# Fitting an antibody to PrtN

How can a binder cover oily side chains while satisfying the charges beside them? That is the problem posed by this site on the pyocin activator protein PrtN from an unclassified Bradyrhizobium, where helices and loops mix hydrophobic, basic and acidic residues.

Target: MSNPELPDFLKGKIVCSPEDGMRAINAKRTKFYEILNAGELQSYMDGSRRQIVVASLVDYVRRRLDAGKSKAA

Starting antibody Fv: VH: QVQLVQSGAEVKKPGASVKVSCRASGYSIIKHVTSWVRQAPGQGLEWMGWINALLDDTDYSQKLQGRVTMTTDTSTNTVYMELRTLQSDDTAVYYCARNIKYILISSDSDITMVWGQGTTVTVSS VL: DVVMTQSPLSLPVTLGQPASISCRSSQSLVDSGGYNYLNWFQQGPGQSPRRLIYKASNRDSGVPDRFSGSGSGTDFTLKISRVEAEDVGVYYCMQDLEWPQTFGGGTKVEIK

In silico complex, binder last:
């Protein structure tokens, strides 16, 4: 079973902006912040800027794919 | 053999609704974003929106916001697009397409964007 | 929305001769990793669109090597080194960096 891979623009990065996180999982802003505020992603504040832990995006996608297998298979 | 097969042509009166189906085979719709694009006679391609089945999330073009709904049925691996309150300028060929937009690529070396055959919707009084 | 402008709108070409299509975006299509999110599509008469090029210069699987893409930022070009009869159709550029995805107006290639 394959795991999610990072898009090219995130390869080698440890953190990213919320906008890059949205692009990585194809989420619009409202859905992304729903996920973030539910604690599904790791993030922190760097001054006034929020940073998303890239590995947590991968872990989130993996969890969603595992949950979705019984529905799609 | 990745394939998208759409439902047949529809003729509708103004004010009615249409729901076009798009059945995927050779891949799971939960792994890829599905886009809908339409093309009025003699015109270019117009993006309508997309659905992310993994996140249960959608985004629609502002022009169509409020009139369009995209849904999935993962048990039949099918995506639906419903357009309501049809007007004559909604006459077009409607395409679904598997977008290569990123969710999961690692087990799938097929980077080809796949299109359905198109569904002609004609709106006339 | 990102506006995509193609030129020319119509391109009559002699069989075996080169063709060149331009696409310009209203803003840069470069992402944070340096990649250009510009795609080229071909639509033959009565056919669904088919992607030819992604990320400005990469040919999709099964696309002949006479098709090549180039450009960066806001200016992009699709070239056909030697036009063949099956290349007749309308060619569209499309950006997928910003929401919503937007298409150029199309370039009709035909044999003169």
């Amino acid at each position: 079973m394959s795991n999610p891979e990072l898009p090219d623009f995130l390869k080698g990065k440890i953190v990213c902006s919320p906008e890059d996180g949205m692009r990585a999982i194809n989420a619009k802003r409202t859905k992304f912040y729903e996920i973030l505020n539910a604690g599904e992603l790791q993030s922190y504040m760097d001054g006034s800027r929020r940073q998303i832990v890239v590995a947590s995006l991968v872990d989130y996608v993996r969890r969603r794919l595992d949950a979705g297998k019984s529905k799609a298979a | 053999q990745v394939q998208l097969v759409q439902s047949g042509a529809e003729v509708k009166k103004p004010g009615a609704s249409v729901k076009v189906s798009c059945r995927a085979s050779g891949y799971s719709i939960i792994k890829h974003v599905t886009s809908w694009v339409r093309q009025a006679p003699g015109q270019g391609l117009e993006w309508m929106g997309w659905i992310n089945a993994l996140l249960d999330d959608t985004d629609y073009s502002q022009k169509l916001q409020g009139r369009v709904t995209m849904t999935t049925d993962t048990s039949t691996n099918t995506v639906y697009m419903e357009l309501r309150t049809l007007q004559s300028d909604d006459t077009a060929v409607y395409y679904c397409a598997r977008n290569i937009k990123y969710i999961l690529i690692s087990s799938d070396s097929d980077i080809t964007m796949v299109w359905g055959q198109g569904t002609t919707v004609t709106v006339s009084s | 929305d990102v506006v995509m402008t193609q030129s020319p709108l119509s391109l009559p070409v002699t069989l075996g001769q080169p063709a060149s299509i331009s696409c310009r975006s209203s803003q840069s299509l470069v992402d944070s990793g340096g990649y250009n999110y510009l795609n080229w599509f071909q639509q033959g008469p009565g056919q669904s669109p088919r992607r030819l090029i992604y990320k400005a210069s990469n040919r999709d699987s099964g696309v002949p090597d006479r098709f090549s893409g180039s450009g960066s930022g806001t200016d992009f070009t699709l070239k056909i080194s030697r036009v063949e009869a099956e290349d007749v159709g309308v060619y569209y550029c499309m950006q997928d960096l910003e929401w919503p995805q937007t298409f150029g107006g199309g370039t009709k290639v035909e044999i003169k």

Residues are numbered sequentially along each chain, not by an antibody scheme. All structures and outcomes here are computed, not measured. Each step is built on and compared with the current lead, initially the starting antibody.

## Step 1

Q: What does heavy-chain Leu104Met do in CDR-H3?

A: Computed binding barely changes, so the mutation is dropped. Leucine only grazes target Pro4, while methionine rests against target Pro4, Ala24, Leu57, Val58 and Val61 and forms a backbone hydrogen bond with Glu5. More contact brings no evident benefit.

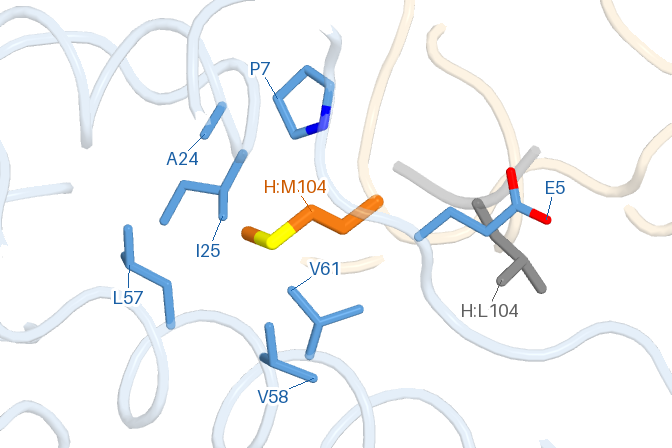
Heavy-chain Leu104Met near target Ala24, Leu57 and Val61, with the old side chain gray, the new orange and the target blue. Throughout, dashed lines are the polar contacts of just the one model drawn; some don't hold up in repeat predictions, and the text doesn't count them.

## Step 2

Q: How do heavy-chain Asp57Phe, Tyr102Val and Ser106His fare together?

A: They are predicted to destabilize the complex severely and are discarded. No reliable pose emerges. In the current lead, Asp57 forms a salt bridge with target Lys28, and Tyr102's backbone hydrogen-bonds to target Asn26. Phenylalanine cannot pair with a charge, a plausible but unisolated cause.

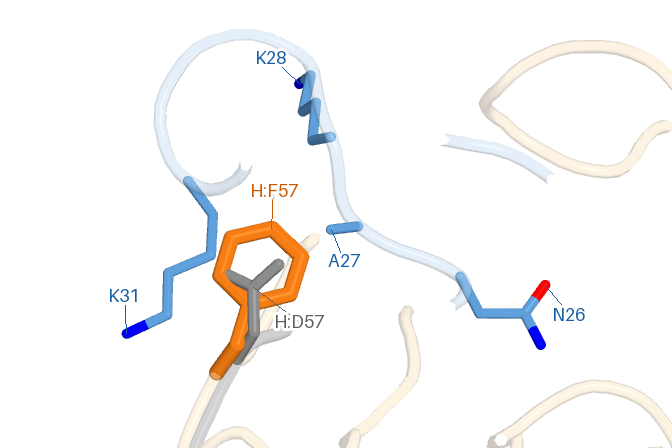
Heavy-chain Asp57Phe with target Lys28 and Lys31.

## Step 3

Q: What follows from heavy-chain Leu54Gly and Asp56Thr in CDR-H2?

A: Computed binding goes down, and the current lead stands. Glycine retains the backbone hydrogen bond to target Arg64 but loses leucine's packing against Arg64 and Leu65. Thr56 adds a hydrogen bond to that arginine, apparently too little compensation.

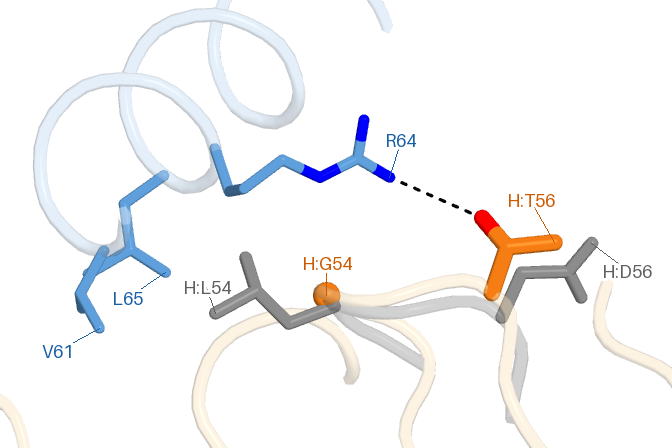
Heavy-chain Leu54Gly and Asp56Thr with target Val61, Arg64 and Leu65.

## Step 4

Q: Does heavy-chain Ser106Lys matter?

A: It is expected to make little difference and is not kept. Serine skims the target's N-terminus, and lysine finds no lasting partner, suggesting a peripheral position.

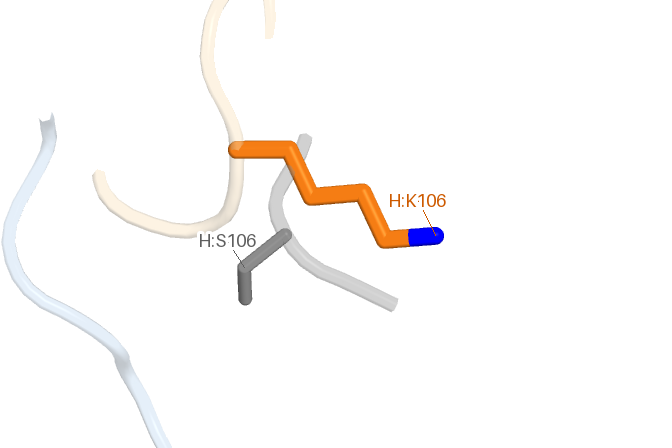
Heavy-chain Ser106Lys, with no target residue close enough to draw.

## Step 5

Q: What about heavy-chain Leu54Lys, Asp57Glu and Ser106Val?

A: This set is expected to hurt badly and is dropped. Its placement is too uncertain to read contacts. Lysine might be repelled by target Arg64, where leucine packs, and glutamate keeps Asp57's charge but may be too long for the same fit with target Lys28.

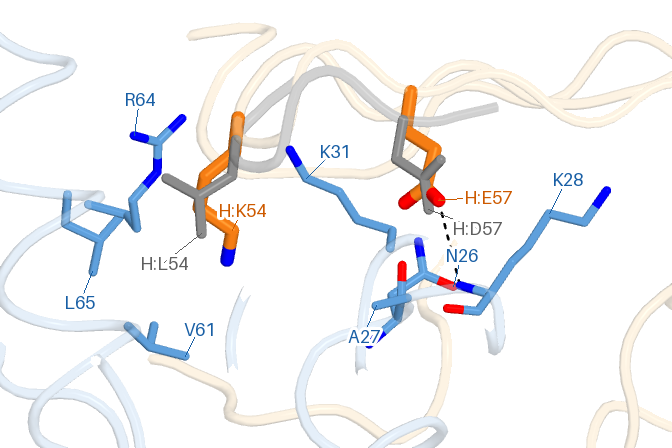
Heavy-chain Asp57Glu and Leu54Lys with target Lys28, Lys31 and Arg64.

## Step 6

Q: How does heavy-chain Thr58Trp work with light-chain Tyr35Asn?

A: Computed binding holds roughly level, and neither is retained. Position 58 still hydrogen-bonds to target Lys28 through its backbone, which may explain its tolerance. Asn35 gives up tyrosine's contact with target Asp8, while heavy-chain Leu104 picks up target Ala24.

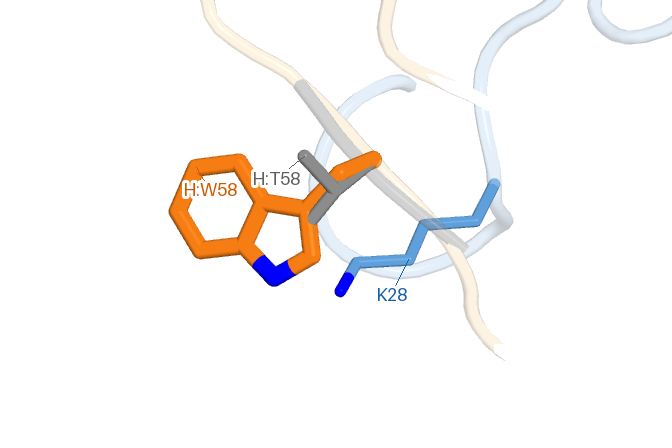
Heavy-chain Thr58Trp with target Lys28.

## Step 7

Q: What happens with light-chain Gly33Ser in CDR-L1?

A: Predicted stability stays about the same, as does the current lead. Glycine brushes target Phe9, and serine makes no consistent contact. New heavy-chain packing on target Ala24, Val61 and Leu65 yields no net gain.

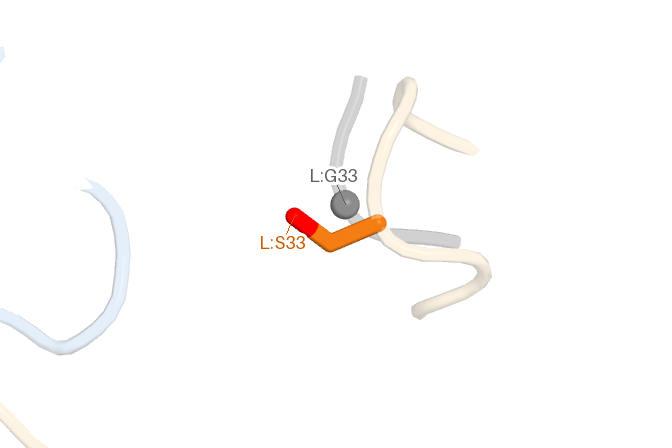
Light-chain Gly33Ser, with no target residue within drawing range.

## Step 8

Q: What is the effect of light-chain Gln101Leu in CDR-L3?

A: It is predicted to stabilize the complex and enters the current lead. Neither side chain steadily touches the target, so the contacts do not explain this result.

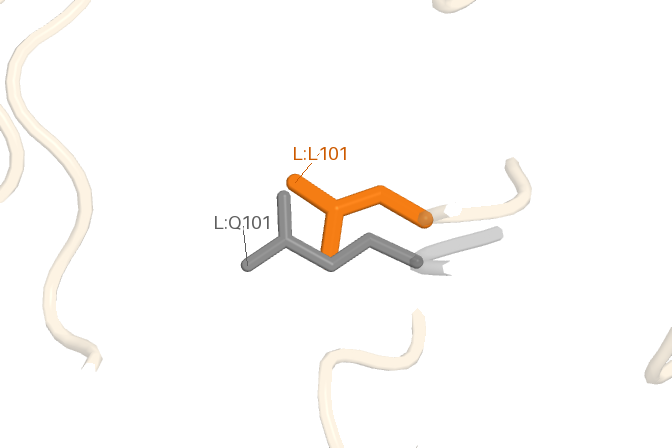
Light-chain Gln101Leu, with no target residue near enough to show.

## Step 9

Q: How does heavy-chain Leu55Tyr fare in CDR-H2?

A: Tyrosine is expected to hurt, so leucine stays. Both nestle against target Ile25, Ala27 and Tyr60. Tyrosine adds packing on target Lys31 and a hydrogen bond to Ile25's backbone, but heavy-chain Asn52 loses its own bond to that backbone, and heavy-chain Leu54 leaves target Val61. The ring probably crowds its neighbors.

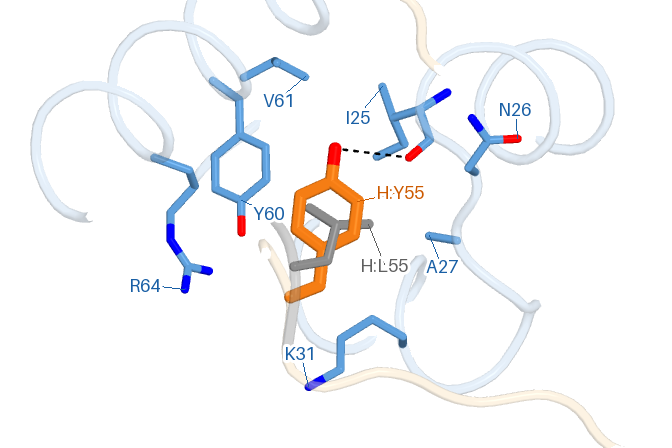
Heavy-chain Leu55Tyr with target Ile25, Ala27, Lys31 and Tyr60.

## Step 10

Q: What comes of heavy-chain Ile103Leu with light-chain Tyr35Phe?

A: Computed binding goes up, and both are carried forward. Where isoleucine scarcely reaches the target, Leu103 lies against target Pro7, Ala24, Leu57 and Val58. Phe35 meets target Asp8, whereas tyrosine has no steady contact in the preceding model. Heavy-chain Tyr102 also gains target Phe9 and Arg23. Better hydrophobic fit is plausible, though the credit cannot be divided.

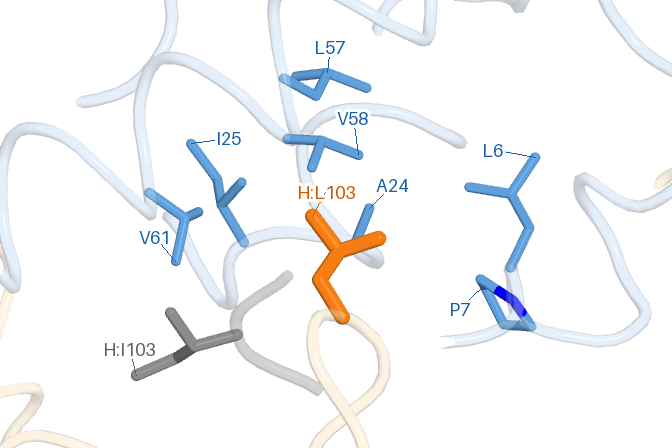
Heavy-chain Ile103Leu with target Pro7, Ala24, Leu57 and Val58.

## Step 11

Q: How do heavy-chain Leu55His and Leu103Phe combine with light-chain Leu97Phe?

A: Computed binding falls sharply, and all are discarded. Phe103 covers more hydrophobic surface, and Phe97 settles against target Arg23. However, heavy-chain Tyr102 loses target Pro7 and Phe9. His55 hydrogen-bonds to target Tyr60 and Ile25's backbone while heavy-chain Asn52 loses its Ile25 bond, echoing step 9. Crowding may again be involved.

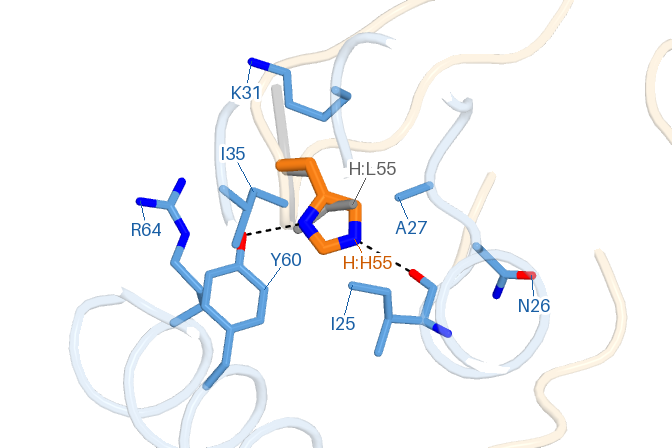
Heavy-chain Leu55His with target Ile25, Lys31 and Tyr60.

## Step 12

Q: What do heavy-chain Leu54Phe and Asp57Tyr do?

A: The pair is predicted to destabilize the complex greatly and is set aside. The model finds no convincing arrangement. Tyrosine removes the charge facing target Lys28, and phenylalanine may fit poorly where leucine meets target Val61, Arg64 and Leu65.

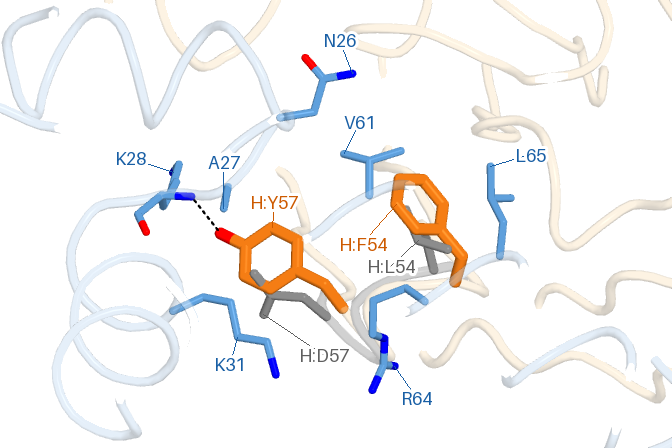
Heavy-chain Leu54Phe and Asp57Tyr with target Lys28, Arg64 and Leu65.

## Step 13

Q: And heavy-chain Asp57Leu, Leu103Met and Leu104Asp?

A: They are expected to hurt greatly, leaving the current lead unchanged. No dependable pose results. Leucine cannot sustain the salt bridge to target Lys28, and aspartate introduces a charge where Leu104 contacts target Pro4, Val61 and Arg62. Either could be costly, and methionine's role is unknown.

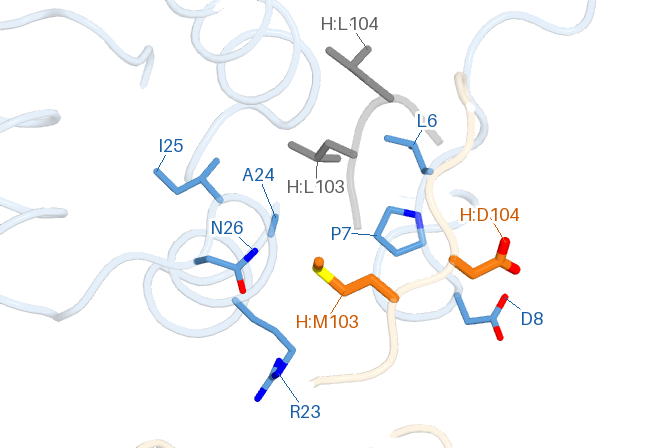
Heavy-chain Leu103Met and Leu104Asp, overlaid on the earlier pose, with target Pro7, Ala24 and Ile25.

## Step 14

Q: What results from heavy-chain Thr58Asp with light-chain Tyr37Gln and Trp99Tyr?

A: Together they are expected to help, and all join the current lead. Asp58 keeps the backbone hydrogen bond to target Lys28 and adds a salt bridge. Tyr99 packs against and hydrogen-bonds to target Asn26, whereas tryptophan only grazes target Ala27. Gln37 surrenders tyrosine's contact with target Arg23. The pose shifts, bringing heavy-chain Trp50 onto target Ala27 and Lys28 while some hydrophobic contacts lapse. Better polar pairing may outweigh those losses, but no mutation is isolated.

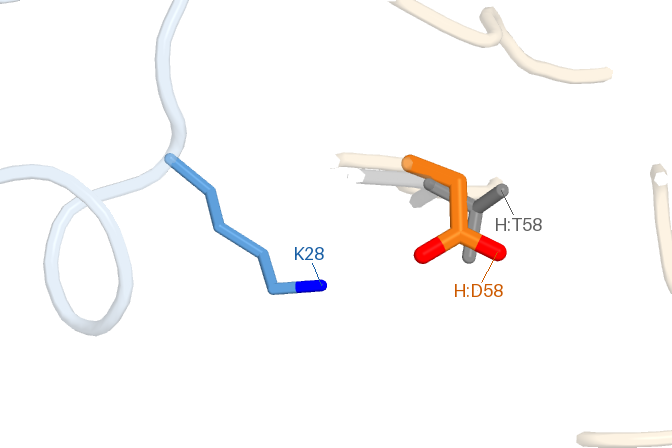
Heavy-chain Thr58Asp with target Lys28.

## Step 15

Q: How do heavy-chain Ile30Leu, Leu55Phe and Leu104Phe fare?

A: Computed binding goes down, so none is kept. Leu30 reaches target Gly68, but Phe55 trades target Ala27 for Arg64, and Phe104 gains target Leu65 while losing the backbone hydrogen bond to Ala24. The rings may be too bulky.

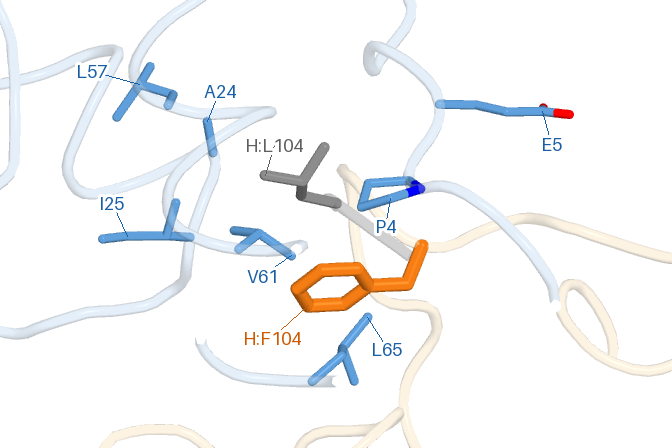
Heavy-chain Leu104Phe with target Pro4, Ala24, Val61 and Leu65.

## Step 16

Q: What changes with heavy-chain Tyr102Leu and Ile105Val?

A: They are expected to neither help nor hurt appreciably and are not adopted. Leu102 meets target Pro7, whereas tyrosine has no lasting contact in this pose. Position 105 stays marginal, brushing target Pro4.

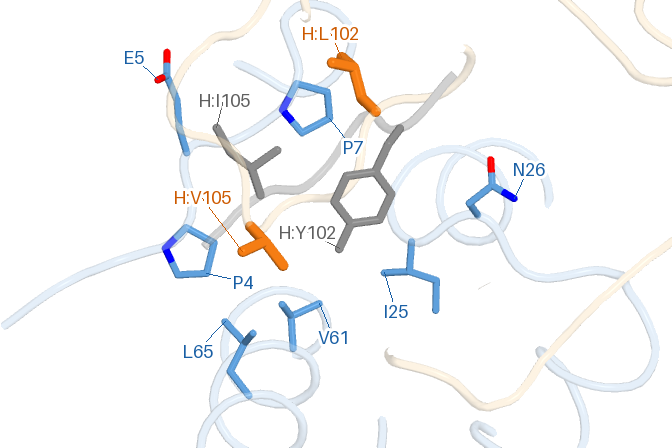
Heavy-chain Ile105Val and Tyr102Leu with target Pro4, Glu5 and Pro7.

## The final design

The best design comes from step 14, with heavy-chain Thr58Asp and Ile103Leu and light-chain Tyr35Phe, Tyr37Gln, Trp99Tyr and Gln101Leu. Its computed binding is far better than the start's, and its interface is modeled with confidence.

Final antibody Fv: VH: QVQLVQSGAEVKKPGASVKVSCRASGYSIIKHVTSWVRQAPGQGLEWMGWINALLDDDDYSQKLQGRVTMTTDTSTNTVYMELRTLQSDDTAVYYCARNIKYLLISSDSDITMVWGQGTTVTVSS VL: DVVMTQSPLSLPVTLGQPASISCRSSQSLVDSGGFNQLNWFQQGPGQSPRRLIYKASNRDSGVPDRFSGSGSGTDFTLKISRVEAEDVGVYYCMQDLEYPLTFGGGTKVEIK

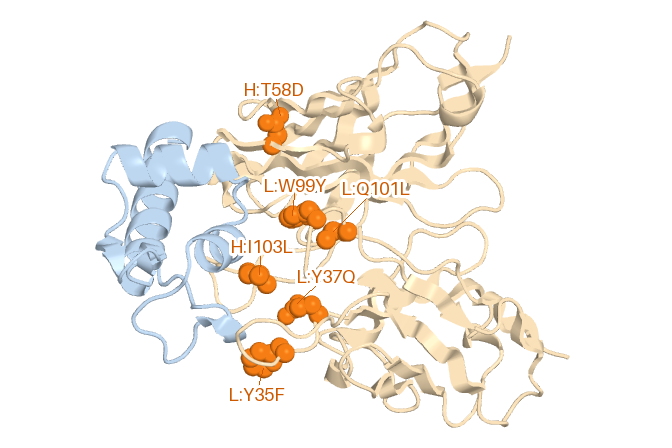
The final complex, with the target pale blue, the binder pale orange and side chains differing from the start as orange spheres.

## What this target wants

The predictions favor acidic side chains at heavy-chain 57 and 58, facing target Lys28. Salt bridges also join heavy-chain Asp56 to target Arg64 and light-chain Lys55 to target Asp8. Heavy-chain Asn52 and light-chain Tyr99 supply hydrogen bonds around target Asn26.

For hydrophobic packing, they favor heavy-chain leucines: 54 against target Arg64 and Leu65, 55 against Ile25, Ala27 and Tyr60, 103 against Phe9 in the final pose, and 104 against Pro4 and Val61. Light-chain Phe35 covers target Asp8 and Phe9.

The predictions discourage rings at heavy-chain 55, most clearly tyrosine. They also discourage replacing heavy-chain Leu54 or Asp57, even with glutamate at 57, although those positions only change alongside others. Extra contacts that displace existing hydrogen bonds appear best avoided.